A glutamate sits on a helix of this LuxR family transcriptional regulator from Bacteroidota, an acidic side chain amid a patch of aromatic and aliphatic ones. Our binder, a 113-residue nanobody, is modelled against that patch.

The target sequence: MNRIHPQDMPFFLKFEQHVTNFYNDLTVDRIGQYKVQYDLRIRKKDGNYSRMLIQYIIVNHQGHDLKHSFHLHTDITHIKSEGKPHLSVIGLNGLPSYYNIQESITCIASKSLFTTREREILKGIVEGKSSRQLACELFVSIHTINSHRKNILAKGNVKTPLELVRKAITEGWI

The starting nanobody: QVQLVESGGGLVQPGRSLRLSCAASGYTIRFSSSAWYRQAPGKQRELVASIFLFGFTLYADSVKGRFTISRDNGKNTVYLQMNSLKPEDTAVYYCNVNYGAYWGQGTQVTVSS

Here is the predicted structure of the unmutated complex.
Amino acid sequence: MNRIHPQDMPFFLKFEQHVTNFYNDLTVDRIGQYKVQYDLRIRKKDGNYSRMLIQYIIVNHQGHDLKHSFHLHTDITHIKSEGKPHLSVIGLNGLPSYYNIQESITCIASKSLFTTREREILKGIVEGKSSRQLACELFVSIHTINSHRKNILAKGNVKTPLELVRKAITEGWI
Amino acid sequence: QVQLVESGGGLVQPGRSLRLSCAASGYTIRFSSSAWYRQAPGKQRELVASIFLFGFTLYADSVKGRFTISRDNGKNTVYLQMNSLKPEDTAVYYCNVNYGAYWGQGTQVTVSS
């Protein structure tokens, strides 16, 4: 189900990639000693968005079996109604914590497929920026931005901005 | 060394079901996203379904409501349950793990009367 707010989806994809890398760099004995938490706007059944704090921990039940995870979703709209999603990794048992993790998207393959301007626009699309925001930041008309967005979709061989964002992250374009 | 082995493909009649499996070795799938892609003859490979590390799922519009992606972390295996199969679902189905880093060999699904 595509319940994540469209403006927050790029943050979710970045958080997923960062946490994937974080877990893959840990020794087996450390995996169960970190709690991941992040916030996203999630659409409820009534169609309204709520800001949910999501807490995730892999449960190490007998020191060897990492099959299970614990997920807790808490509505924090009354505390944080606006603002960008944040990711934190909380160390347990005296291990260090990493708060408000932000990383630039690293891209290997996109230099061969996209122009420099197209990569700037693609980065902005992944970050959830509107055509108006991009036009302002890049000092061009909205029509120029929309033309580039169409070209980027065509070069990426995708039909929607959501497909573009997913493909850009999974293919390492940004 | 990472290996992804798909199984469960075959020839079925329209309206029937198949369950694809992708067993991973040398990589722990719980720490990454997993996905199923498909490629029909003469067409480009397309995303069918993804399951993310945090448990969210994403489906192509053409399969939404009919297909279900899941994983069993204990068996290190990703599944695709395909219900109400149509001839348009005929393709080679590929398992992918870690955002495109690892791919299986593919399994053929043919839906024909």

All structures and binding effects here are predictions, so experiments might tell a different story. Residues are numbered sequentially along each chain, not by an antibody scheme.

At the start, the binder's CDR2 loop makes backbone hydrogen bonds to that glutamate, target Glu16, while CDR1 reaches target Tyr23, Asn24 and Leu66, and CDR3 rests against the helix. Each mutant is built on the best design so far, which we call the template.

F54N with A101K may render the binder far more potent than the starting template, by prediction. Binder Phe54, in CDR2, lay against a cluster including target Phe12, Val19, Val36, Tyr38 and Tyr56. Asn54 gives up the valines but keeps the backbone bond to target Glu16 and adds a hydrogen bond to Tyr38, suggesting that a small amide suits this partly polar spot. Binder position 101, in CDR3, makes no lasting contact before or after. This mutant cannot divide the credit, and both substitutions enter the template.

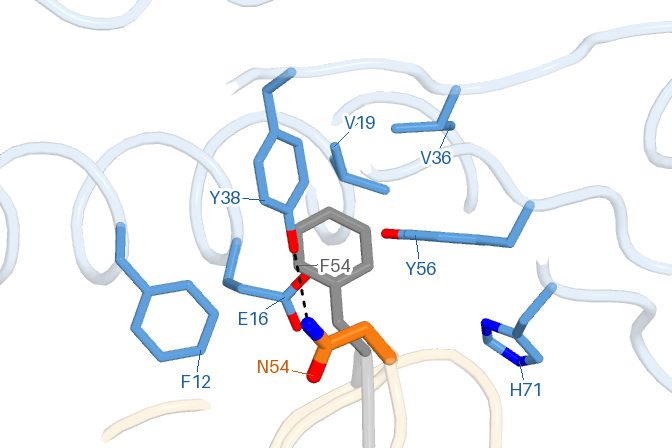
F54N, with the old side chain in gray, the new one in orange, and target residues including Phe12, Glu16, Tyr38 and Tyr56 in blue. In every panel, a dashed line is a polar contact in that particular model; some don't hold up in repeat predictions, and the text doesn't count them.

The predicted outcome of R30T with F31N is a large loss of engagement. In CDR1, Arg30 leaned on target Ile58, Leu66 and Lys67, and Phe31 covered target Tyr23, Ile31, Ile58 and Leu66. Their smaller, polar replacements offer only hydrogen bonds to the target's backbone, which probably cannot repay the lost hydrophobic packing.

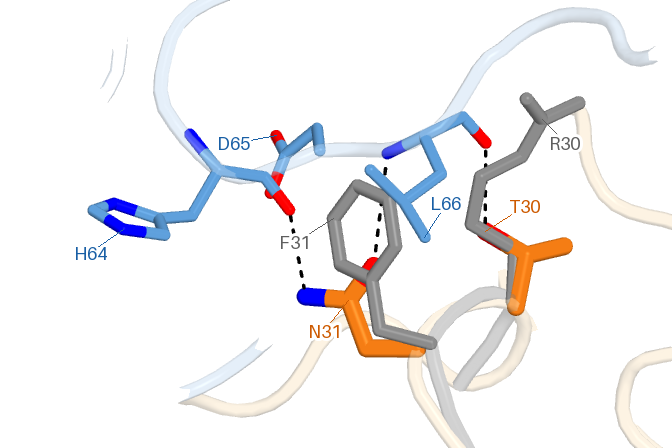
R30T and F31N near target His64, Asp65 and Leu66, with the old binder laid onto the new pose.

With S32K and L58F in place, the binder is expected to underperform the template by a wide margin. Its Ser32, in CDR1, only grazed target Thr20, and its Leu58, in CDR2, touched target Asn2. The mutant cannot be placed reliably on the target, so contacts do not reveal which substitution hurts.

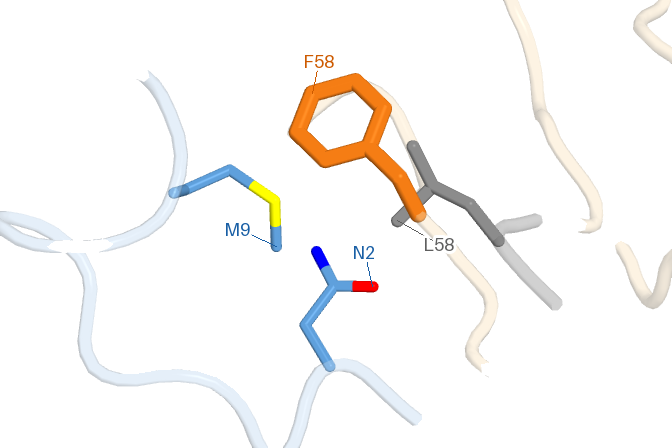
L58F beside target Asn2 and Met9.

So here's the deal with the Y27R and Y99H mutant: it is predicted to bind worse. In CDR1, Tyr27 hydrogen-bonded to target Asn24, whereas Arg27 finds no stable partner. In CDR3, His99 keeps the tyrosine's contact with target Gln17 and adds Glu16, but binder Arg30 lets go of target Ile58 and Leu66. Either substitution could be responsible.

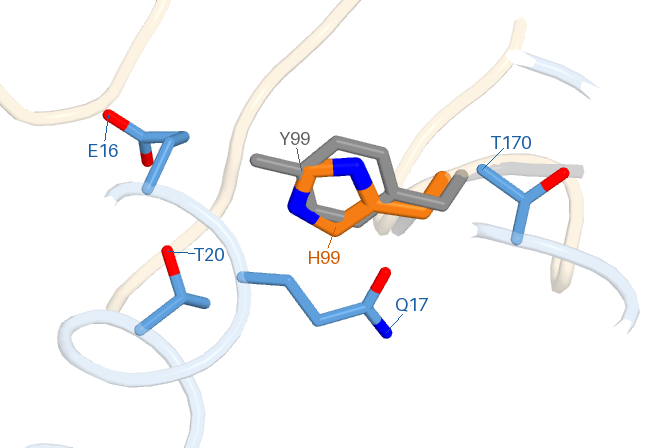
Y99H near target Glu16, Gln17 and Thr20, with the old binder laid onto the new pose.

S33D is predicted to leave the binder about as potent as the template. Serine and aspartate alike only brush target Thr20 from this CDR1 position, so the new charge seems to have little to act on. The substitution is not kept.

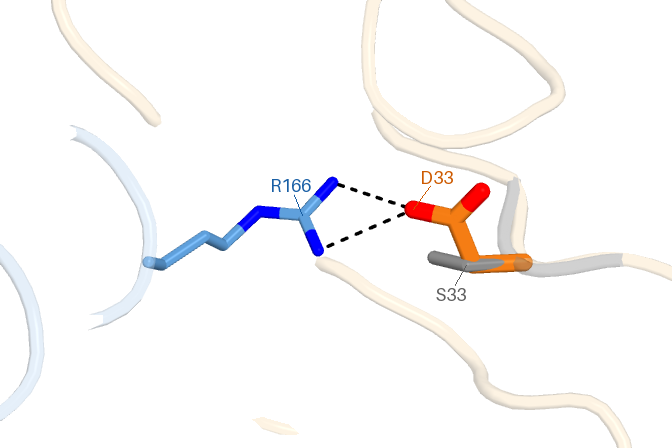
S33D and target Arg166, with the old binder laid onto the new pose.

For F52W, the computed outcome is a steep drop in engagement. Binder Phe52, in CDR2, nestled against target Phe12, Leu13 and Glu16, but with tryptophan no convincing bound arrangement emerges. The larger double ring may not fit against this stretch of helix.

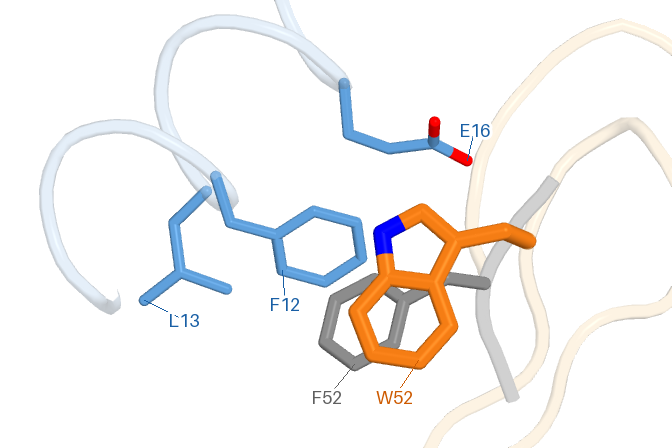
F52W with target Phe12, Leu13 and Glu16.

With F31L in place, the binder outperforms the template in predicted binding. Its Leu31 keeps the ring's contacts with target Tyr23, Ile31 and Leu66, drops Ile58, and makes a backbone hydrogen bond to target Asn24. A smaller side chain that is still hydrophobic may let CDR1 settle more comfortably. F31L joins F54N and A101K in the template.

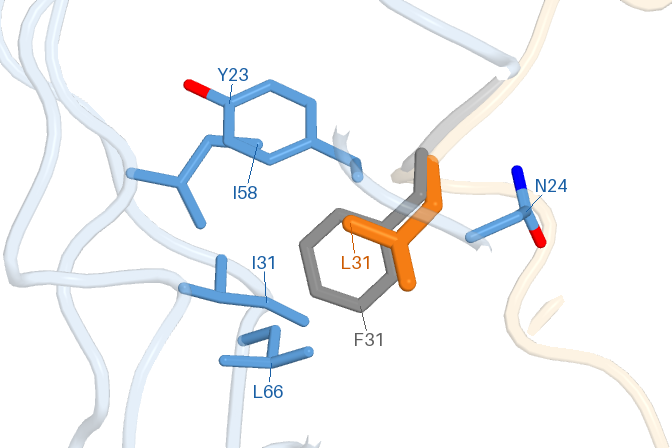
F31L among target Tyr23, Asn24, Ile31, Ile58 and Leu66, with the old binder laid onto the new pose.

The story with L53R is that modelled binding gets much worse. Binder Leu53, in CDR2, tucked against target Val19, Tyr23 and Tyr56 while its backbone bonded to Glu16. The mutant has no dependable placement, plausibly because a long, charged arginine is costly to bury among those side chains.

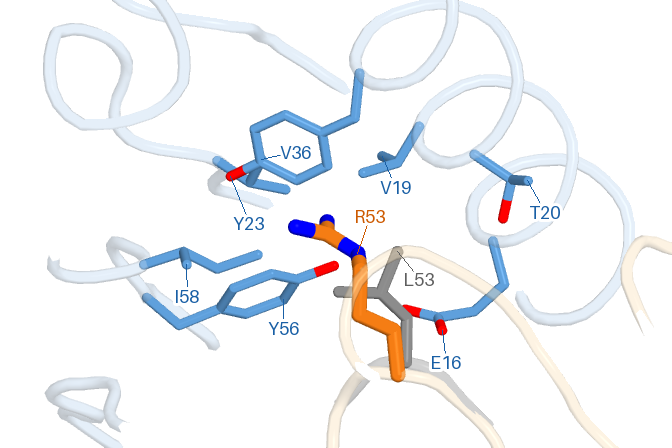
L53R laid onto the earlier design's pose, near target Glu16, Val19, Tyr23 and Tyr56.

F52Y with L53R is expected to render the binder far less potent than the template. Both of the original CDR2 side chains pressed on the target helix, and again no trustworthy complex results. Since L53R alone does similar damage, we learn little about tyrosine at binder position 52.

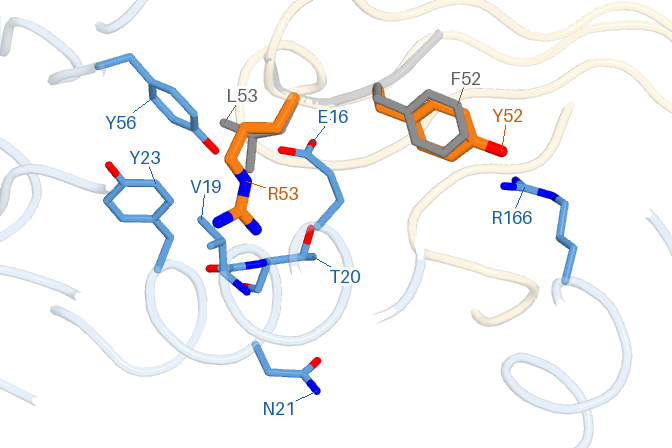
F52Y and L53R laid onto the earlier design's pose, near target Glu16, Val19, Thr20 and Tyr23.

The predicted outcome of R30I is essentially no change in engagement. In the current template, binder Arg30 lies along target Ile58 and Leu66 and hydrogen-bonds to Ser69. Isoleucine loses that bond, keeps the packing and adds target His68, suggesting that the charge is dispensable. The template retains arginine.

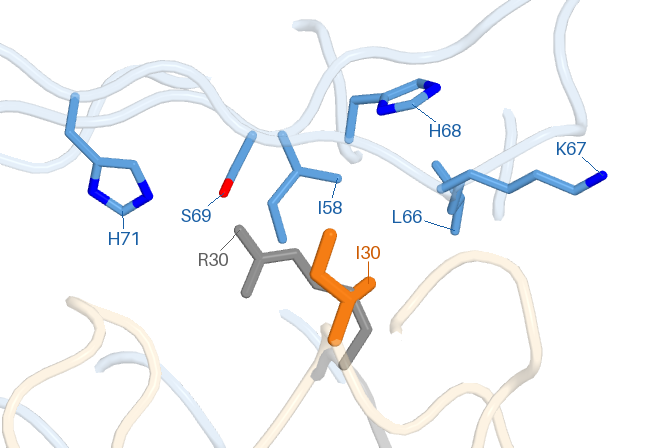
R30I beside target Ile58, Leu66, His68 and Ser69.

Carrying L53R and Y99N, the binder is computed to fall far short of the template. The substitutions remove the hydrophobic leucine from CDR2 and the CDR3 ring that rested on target Gln17 and Thr20, and the binding geometry becomes uncertain. The arginine could explain this by itself, so the effect of Y99N stays unknown.

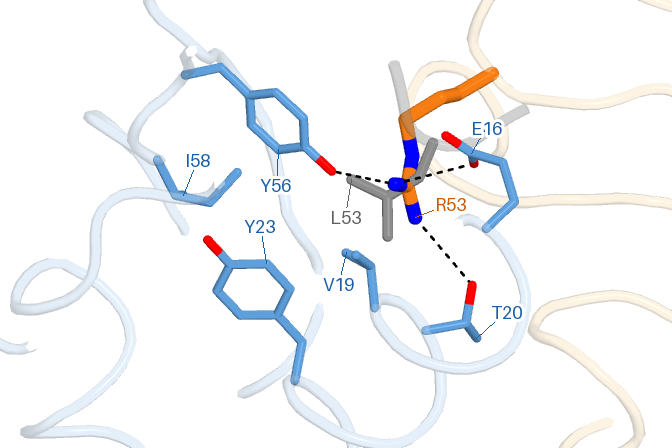
L53R with target Glu16, Val19, Tyr23 and Tyr56.

Here's the deal with N54F: it is predicted to bind far worse. The restored phenylalanine loses the asparagine's hydrogen bonds to target Glu16 and Tyr38, and now lies against target Tyr56, Ile58, Ser69 and His71. Binder Lys101 is still present, so this reversal isolates Asn54 and supports it as the main source of the first mutant's gain.

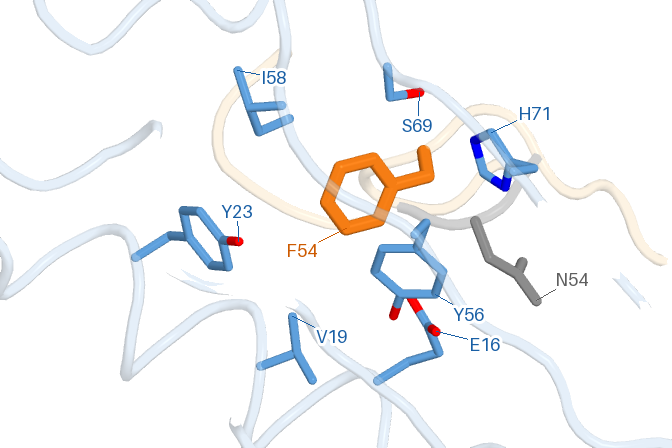
N54F among target Glu16, Tyr56, Ile58, Ser69 and His71.

R30P may make the binder less potent than the template, as modelled. Proline only skims target Ile58, giving up the arginine's contacts with target Leu66 and Ser69. Isoleucine managed without the Ser69 bond, so lost packing or proline's constraint on the CDR1 backbone is the likelier cause.

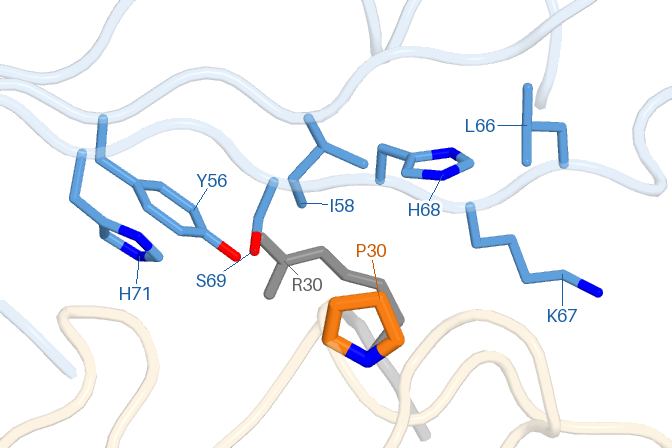
R30P near target Ile58, Leu66 and Ser69.

For Y99G, the expected outcome is weaker engagement. Binder Tyr99 covered target Gln17 and Thr20, while glycine hardly reaches Gln17, and binder Asn54 also loses its hold on target Glu16. Removing the ring probably uncovers part of the helix and may loosen CDR3.

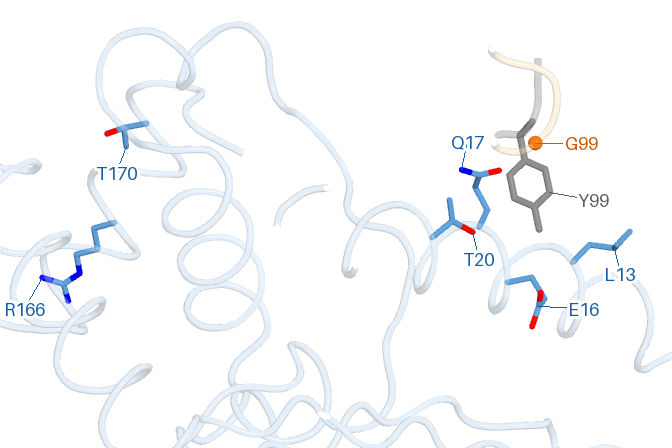
Y99G with target Glu16, Gln17 and Thr20.

With Y27H in place, the binder underperforms the template in predicted binding. Its Tyr27 both touched and hydrogen-bonded to target Asn24, whereas histidine makes only glancing contact. The shorter side chain seems to lack the reach.

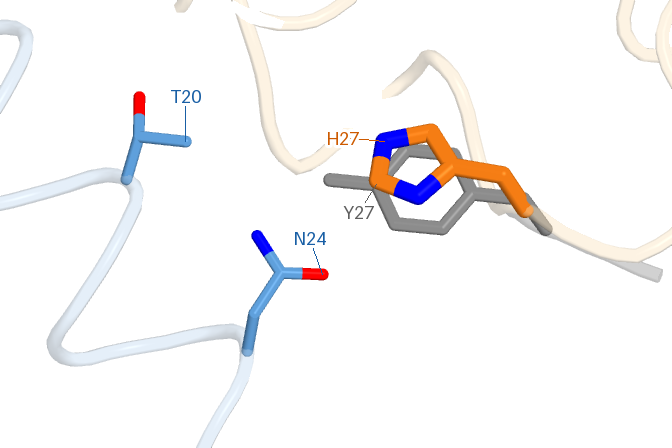
Y27H beside target Thr20 and Asn24.

The best design overall therefore carries F31L, F54N and A101K. It is predicted to bind far better than the start, with moderate confidence in the modelled interface.

Its sequence: QVQLVESGGGLVQPGRSLRLSCAASGYTIRLSSSAWYRQAPGKQRELVASIFLNGFTLYADSVKGRFTISRDNGKNTVYLQMNSLKPEDTAVYYCNVNYGKYWGQGTQVTVSS

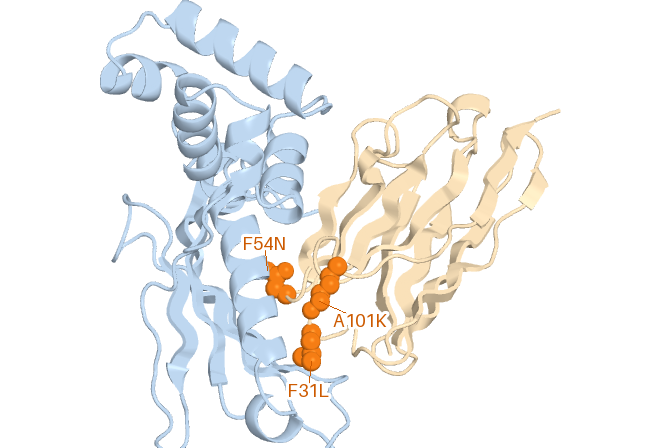
The whole final complex, with the target in pale blue, the binder in pale orange, and the F31L, F54N and A101K side chains as orange spheres.

What the predictions favor for this target is a closely fitted CDR2 around target Glu16. That means binder Phe52 against the helix, hydrophobic Leu53 against target Val19, Tyr23 and Tyr56, and small, polar Asn54 bonding to target Tyr38. Binder Phe56 adds packing on target Ile4 and Phe12, though it was never varied.

On the flanks, they favor leucine over phenylalanine at binder position 31, and a side chain at 30, arginine or isoleucine, that can lie along target Ile58 and Leu66. Tyrosines at binder positions 27 and 99 reach target Asn24 and Gln17, respectively. The binder substitutions to avoid are tryptophan at 52, arginine at 53, phenylalanine at 54, proline at 30, histidine at 27 and glycine at 99, along with small polar residues at 30 and 31 together.